# Fitting an antibody to a KTSC domain

How can a binder cover a surface where positively charged arginines lie among aromatic and aliphatic side chains? Charged groups need compensation when they leave water, while nonpolar groups need close packing. This is the problem posed by a site on a KTSC domain-containing protein from Methanoregula sp., approached here with an antibody Fv.

Target sequence: MERQVVKSVILRSAGYDDVMKILEIEFTSGQVYRFSAVPEKIWKGLMQSPEAGKYFSEKIRPKFRSRLVAGSS

Starting Fv: VH: QVQLQQSGPGLVKPSQTLSLTCGISGDTSSISEDDWNWLRQSPSRGLEWLGRTAFDPDAENDYAVSMKSRITINPDTSRNQFSLQLNSVTPEDTAVYYCARYGQPDPDSNYTGFDVWGRGTLVTVSS VL: QSVLTQPPSASGTPGQRVTISCSGSSSNIGNLYVNWYQQVPGKPPKLLIYYNNKRPSGVSDRFSGSKSGTSASLAISGLQSEDEADYYCEAENGFNFRSVFGGGTKLTVL

All structures are computed, as is every verdict on whether binding rises, falls or holds; nothing is measured. Numbering runs sequentially along each chain, and antibody residues are marked heavy or light. Each round modifies the reference, the best design so far, and is compared with it.

## Round 1

What does heavy S32W + light G94L, in CDR-H1 and CDR-L3, do to the starting design?

Result: Predicted binding is improved, and both substitutions enter the reference. Light G94 only grazes target I10 and F27, whereas leucine lies against target R61 and hydrogen-bonds to it through the backbone. Heavy W32 keeps the backbone hydrogen bond that serine makes to target R67. Leucine covering the arginine's hydrocarbon stem is a plausible benefit, but either substitution could contribute.

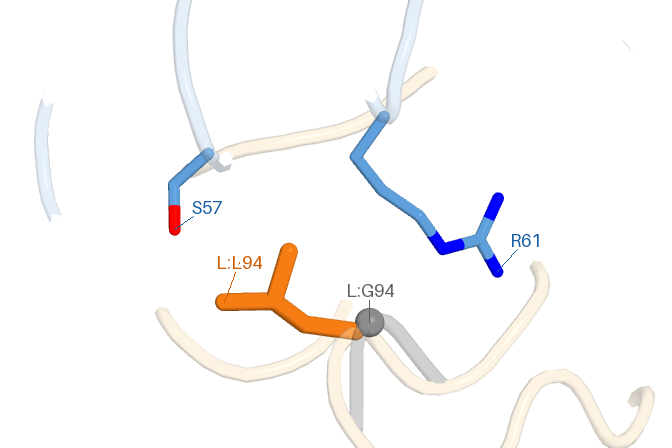
Light G94L beside target S57 and R61, with the old binder laid onto the new pose, the old side chain gray, the new one orange and target residues blue. Only one of the repeated predictions is pictured each time, with dashes for its possible hydrogen bonds; the text follows the consensus of the predictions, so the two can differ.

## Round 2

What follows from heavy E60L, which removes a charge from CDR-H2?

Result: Predicted binding is unchanged, so the reference stays. Leucine loses glutamate's contacts with target S72 but preserves the backbone pairing with target L68 and the packing along L68, V69 and A70. The main chain probably matters more here than the charge.

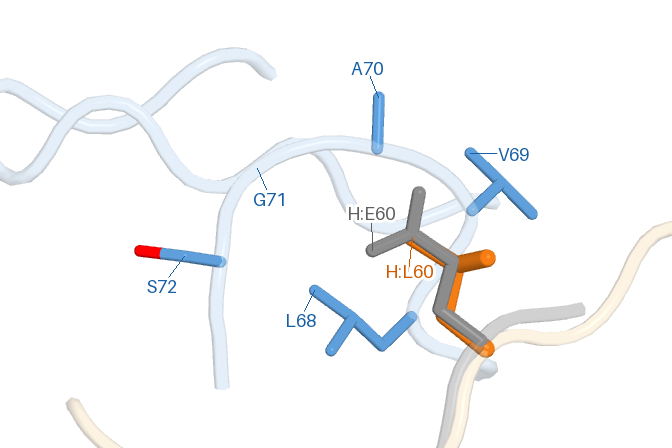
Heavy E60L with target L68 through S72.

## Round 3

How does heavy A59Y, also in CDR-H2, fare?

Result: The substitution reduces predicted binding and is dropped. Tyrosine rests on target R67, as alanine does, but heavy A54 loses its contact with that arginine and heavy E60 loses a hydrogen bond to target S72. The larger ring may disturb the loop's fit.

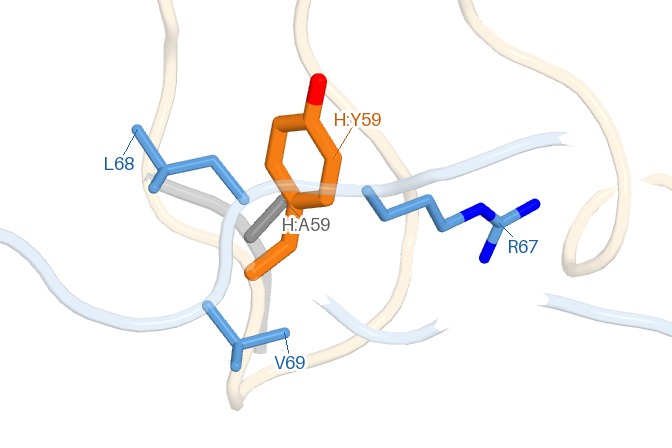
Heavy A59Y with target R67, L68 and V69.

## Round 4

What happens with light L32N + light F97S, in CDR-L1 and CDR-L3?

Result: Predicted binding is sharply reduced, and the reference stands. No reliable complex emerges, so only the old contacts offer clues. Light L32 covers target R61 and P62, and light F97 nestles among target F27, Y33, F35, R61 and S66. Smaller polar side chains would probably leave these surfaces poorly covered, though the blame cannot be divided.

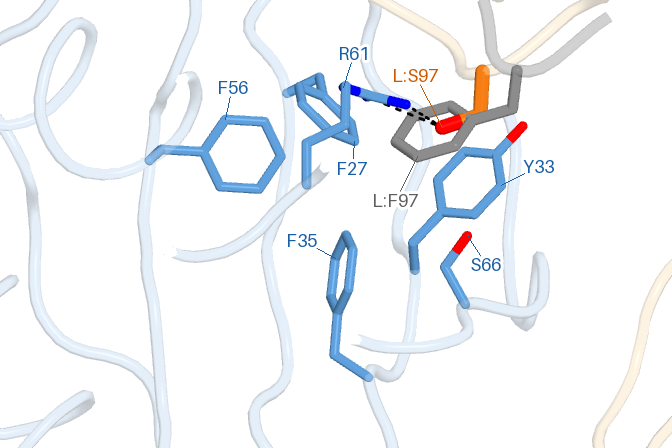
Light F97S with target F27, Y33, F35, F56, R61 and S66.

## Round 5

What is the effect of heavy E60W + light L94I?

Result: The pair leaves predicted binding unchanged and is not adopted. Heavy W60 retains the backbone pairing with target L68 and adds contact with target G71 and a hydrogen bond to the V69 backbone. Light I94 gives up leucine's hold on target R61 and touches I10 instead. Gains and losses may cancel, or both positions may simply be tolerant.

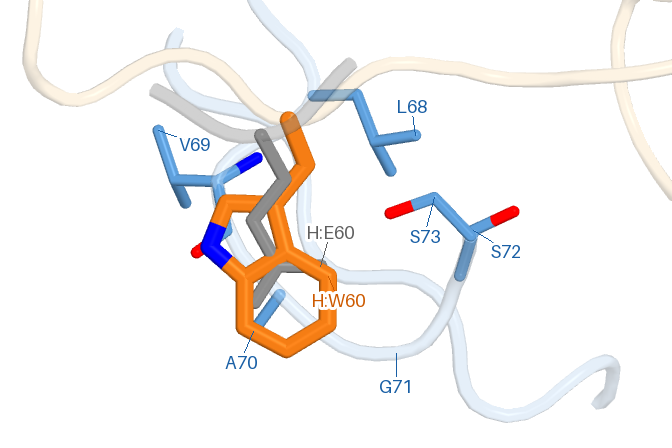
Heavy E60W with target L68 through S73.

## Round 6

How does light L32G + light F95Y compare with the reference?

Result: Predicted binding is greatly reduced, and neither substitution is kept. Light G32 scarcely reaches target R61 and leaves P62, while light Y95 meets target I10 just as phenylalanine does. Heavy E60 also loses its hydrogen bonds to target S72. The missing leucine is the more visible defect, but tyrosine's hydroxyl could carry its own cost.

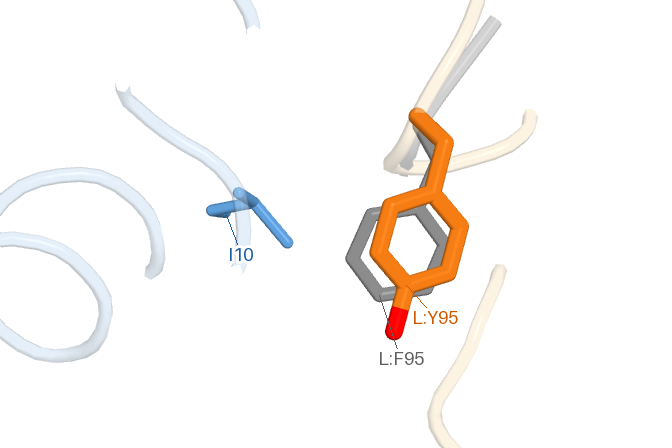
Light F95Y with target I10.

## Round 7

What comes of light F95H + light F97A, both in CDR-L3?

Result: This pair is set aside, with predicted binding steeply reduced. The model cannot place the antibody with confidence. Histidine offers target I10 a more polar ring, and alanine is too short to replace light F97 among the target's aromatics. Together with round 4, this suggests that light F97 is an anchor, although it is never changed alone.

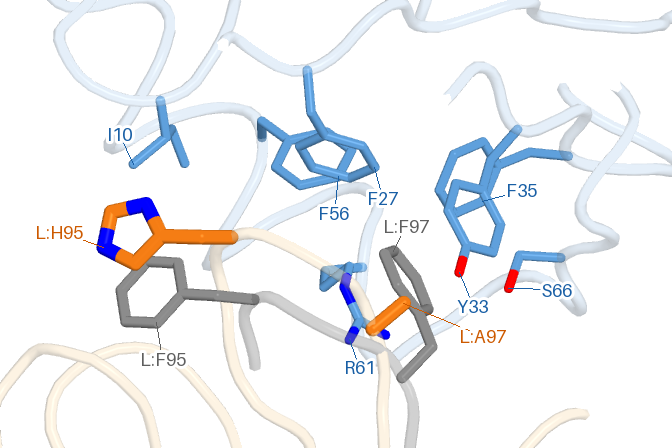
Light F97A + light F95H with target I10, F27, Y33, F35, F56, R61 and S66.

## Round 8

What does heavy D34G + light L94K, in CDR-H1 and CDR-L3, bring?

Result: Predicted binding is much reduced, leaving the reference in place. The bound arrangement is too uncertain to interpret. In the reference, heavy D34 only brushes target R67, while light L94 lies against target R61. Lysine could repel that arginine, and glycine could loosen CDR-H1; both changes also make the antibody more positive.

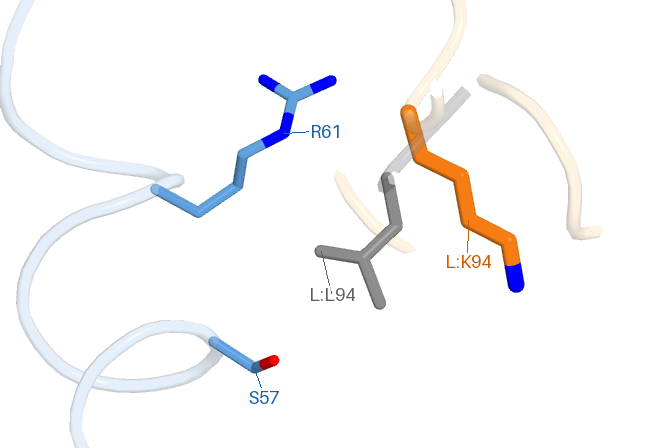
Light L94K with target S57 and R61.

## Round 9

How does the design respond to heavy E33Q + light E92Y, in CDR-H1 and CDR-L3?

Result: Predicted binding is strongly reduced, so both glutamates stay. The antibody shifts on the target. Heavy Q33 lies against target A37, losing glutamate's backbone hydrogen bonds to R65 and R67. Light Y92 cannot reproduce the salt bridge to target R61 and merely skims R65 and S66. New salt bridges form elsewhere, but apparently do not compensate. One or both acids may help position the antibody.

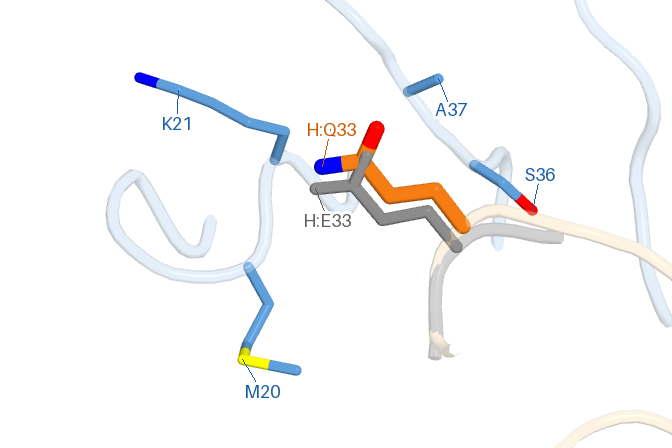
Heavy E33Q with target M20, K21, S36 and A37, the old binder laid onto the new pose.

## Round 10

What does light L32D do on its own?

Result: Aspartate reduces predicted binding, and leucine is retained. Light D32 forms a salt bridge with target R61 but loses the packing on P62. Because this substitution stands alone, it shows that the model prefers leucine here even over a complementary charge. The new ion pair may not repay the cost of taking aspartate out of water and uncovering the proline.

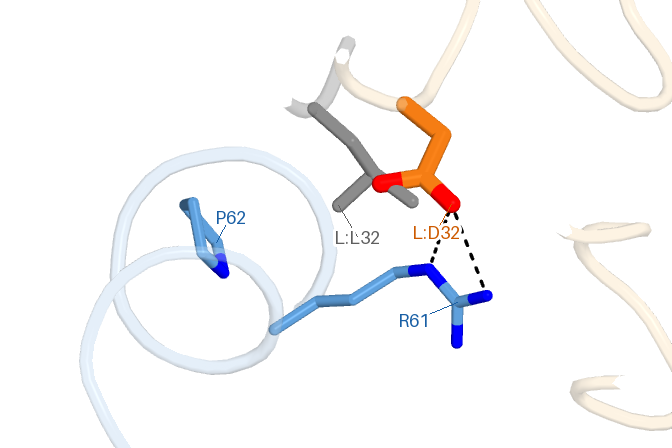
Light L32D with target R61 and P62.

## Round 11

What is the outcome of heavy Q104D + light L94E, in CDR-H3 and CDR-L3?

Result: Predicted binding is reduced, and the pair is discarded. Heavy D104, like glutamine, is only marginally in touch with target R65. Light E94 loses leucine's contacts with target R61 and finds no lasting partner. Light 94 may favor nonpolar bulk over either charge, though every variant there comes with a second substitution.

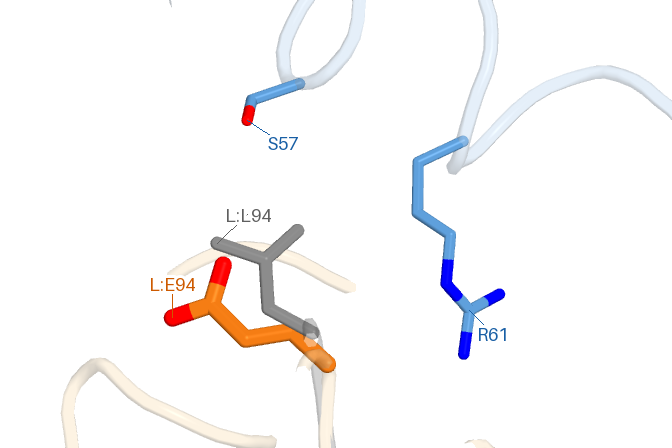
Light L94E with target S57 and R61.

## Round 12

What happens with light F95W alone?

Result: Tryptophan improves predicted binding and joins the reference. Phenylalanine contacts target I10, whereas the larger indole also reaches target F27 and F56. Elsewhere, heavy T112 gains contact with target R65, and heavy E60 loses a hydrogen bond to target S72. Broader coverage of a nonpolar patch is the likely benefit, something tyrosine does not provide in round 6.

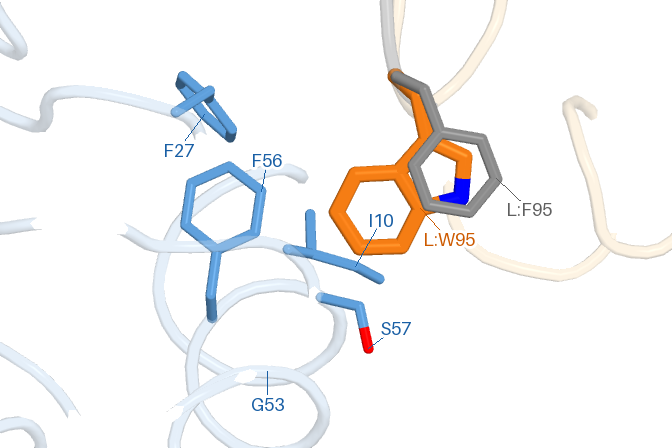
Light F95W with target I10, F27, G53, F56 and S57.

## Round 13

How does heavy G103L + heavy D106L, both in CDR-H3, fare?

Result: Predicted binding is improved, and both leucines are carried forward. Heavy L106 settles against target R65, where aspartate has no persistent contact. Heavy L103 makes no lasting contact, and glycine's slight touch on R65 disappears. Hydrogen bonds appear from heavy R52 to target Y33, heavy D62 to target Q31, and heavy Q104 to the target S66 backbone, while heavy D34 loses its bonds to target R65 and R67. New packing and a reshaped loop may both help, so neither leucine earns sole credit.

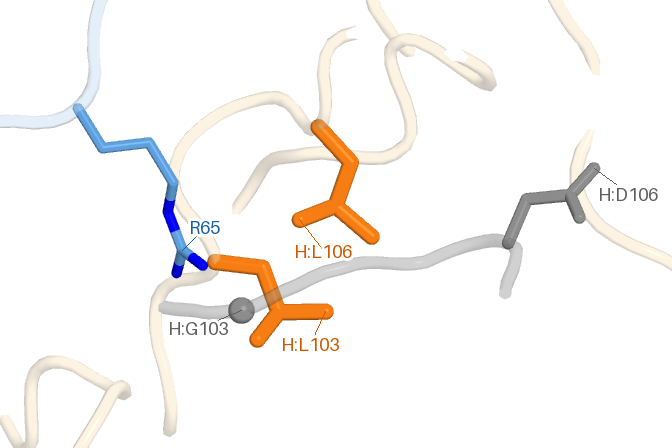
Heavy D106L + heavy G103L with target R65, the old binder laid onto the new pose.

## Round 14

What follows from heavy A54V + heavy Q104P, in CDR-H2 and CDR-H3?

Result: The reference holds, as predicted binding is greatly reduced. Heavy V54, though larger than alanine, makes less contact with target R67. Heavy P104 still touches target R65 but loses the hydrogen bond to the S66 backbone. The salt bridges from heavy D35 to target R67 and heavy D58 to target R34 also vanish. Valine's branching, proline's rigidity or both may distort the fit.

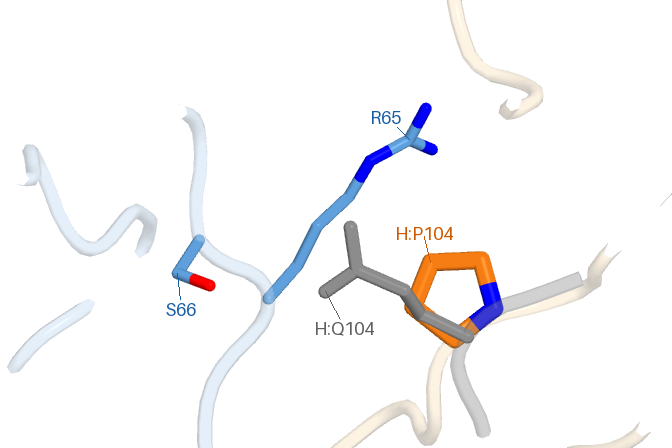
Heavy Q104P with target R65 and S66.

## Round 15

What does heavy D35T + light L32F, in CDR-H1 and CDR-L1, do?

Result: Predicted binding is sharply reduced, and neither substitution survives. Light F32 preserves leucine's packing on target R61 and P62. Heavy T35 loses the salt bridge to target R67, and the backbone hydrogen bonds from heavy W32 and E33 to that arginine go too. Weakened recognition of R67 seems the likelier cause, although phenylalanine may also fit poorly.

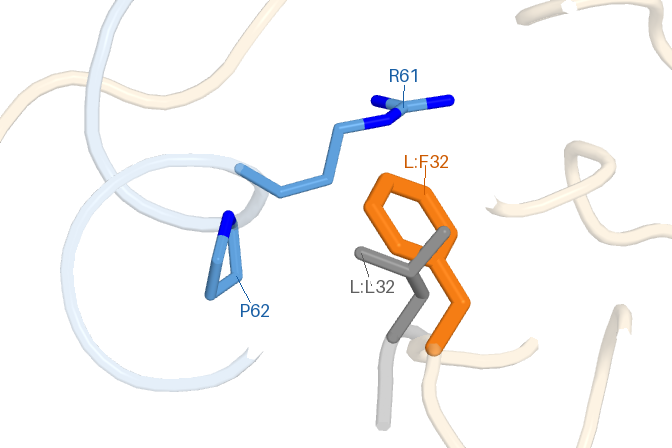
Light L32F with target R61 and P62.

## Round 16

What is the effect of heavy R52T + light N96R, in CDR-H2 and CDR-L3?

Result: With predicted binding much reduced, the reference is kept. Heavy T52 loses arginine's hydrogen bond to target Y33, and heavy D62 loses its bond to target Q31. Light N96 only grazes those target residues, and arginine in its place finds no steady partner. Threonine is probably too short to maintain the polar network, but the new arginine may share responsibility.

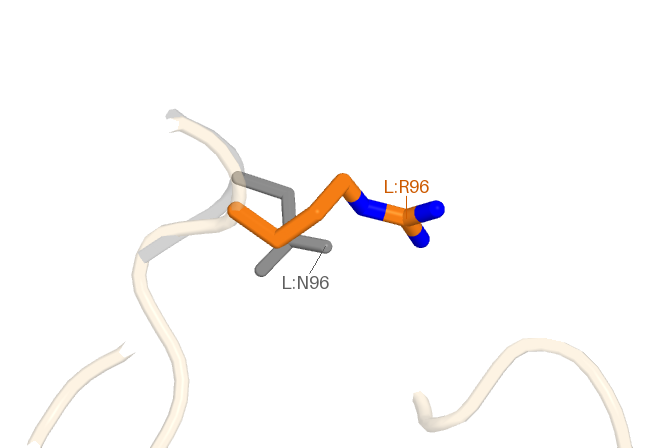
Light N96R, with no target residue close enough to be drawn.

## The resulting design

The best design is the reference from round 13, combining heavy S32W + G103L + D106L with light G94L + F95W. Its predicted binding is greatly improved over the start, and its interface is modelled with confidence.

Final Fv: VH: QVQLQQSGPGLVKPSQTLSLTCGISGDTSSIWEDDWNWLRQSPSRGLEWLGRTAFDPDAENDYAVSMKSRITINPDTSRNQFSLQLNSVTPEDTAVYYCARYLQPLPDSNYTGFDVWGRGTLVTVSS VL: QSVLTQPPSASGTPGQRVTISCSGSSSNIGNLYVNWYQQVPGKPPKLLIYYNNKRPSGVSDRFSGSKSGTSASLAISGLQSEDEADYYCEAENLWNFRSVFGGGTKLTVL

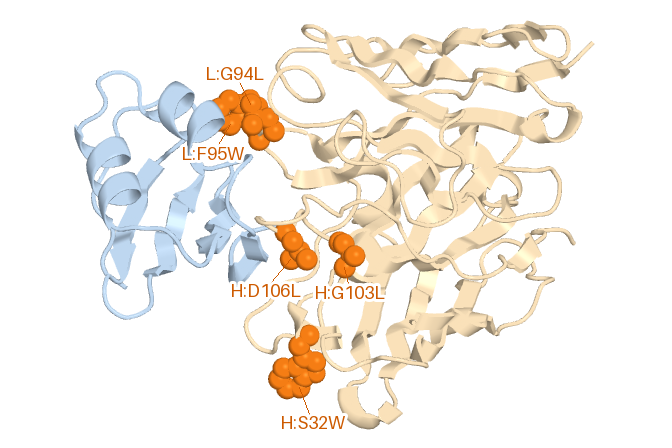
The whole final complex, with the target pale blue, the binder pale orange and side chains that differ from the start shown as orange spheres.

## What this target wants

The predictions favor large aromatic side chains in CDR-L3: tryptophan at light 95, against target I10, G53 and F56, and phenylalanine at light 97, among target F27, Y33 and F35. Around the target's arginines, they favor nonpolar packing alongside well-placed acids. Leucines at light 32 and 94 cover target R61 while light E92 pairs with its charge. Heavy L106 covers target R65, and heavy D35 and D56 pair with target R67.

The favored design also keeps hydrogen bonds from heavy R52 and Q104, and from the backbone at heavy 32 and 33. Heavy 60 pairs with target L68 through its backbone and tolerates varied side chains.

The clearest things to avoid, according to single substitutions, are aspartate at light 32 and a bulky ring at heavy 59. Paired substitutions argue, less decisively, against shrinking light F97, charging light 94, enlarging heavy A54, placing proline at heavy 104, or removing heavy E33, D35, R52 or light E92. A nearby arginine is not, by itself, a reason to add an acid.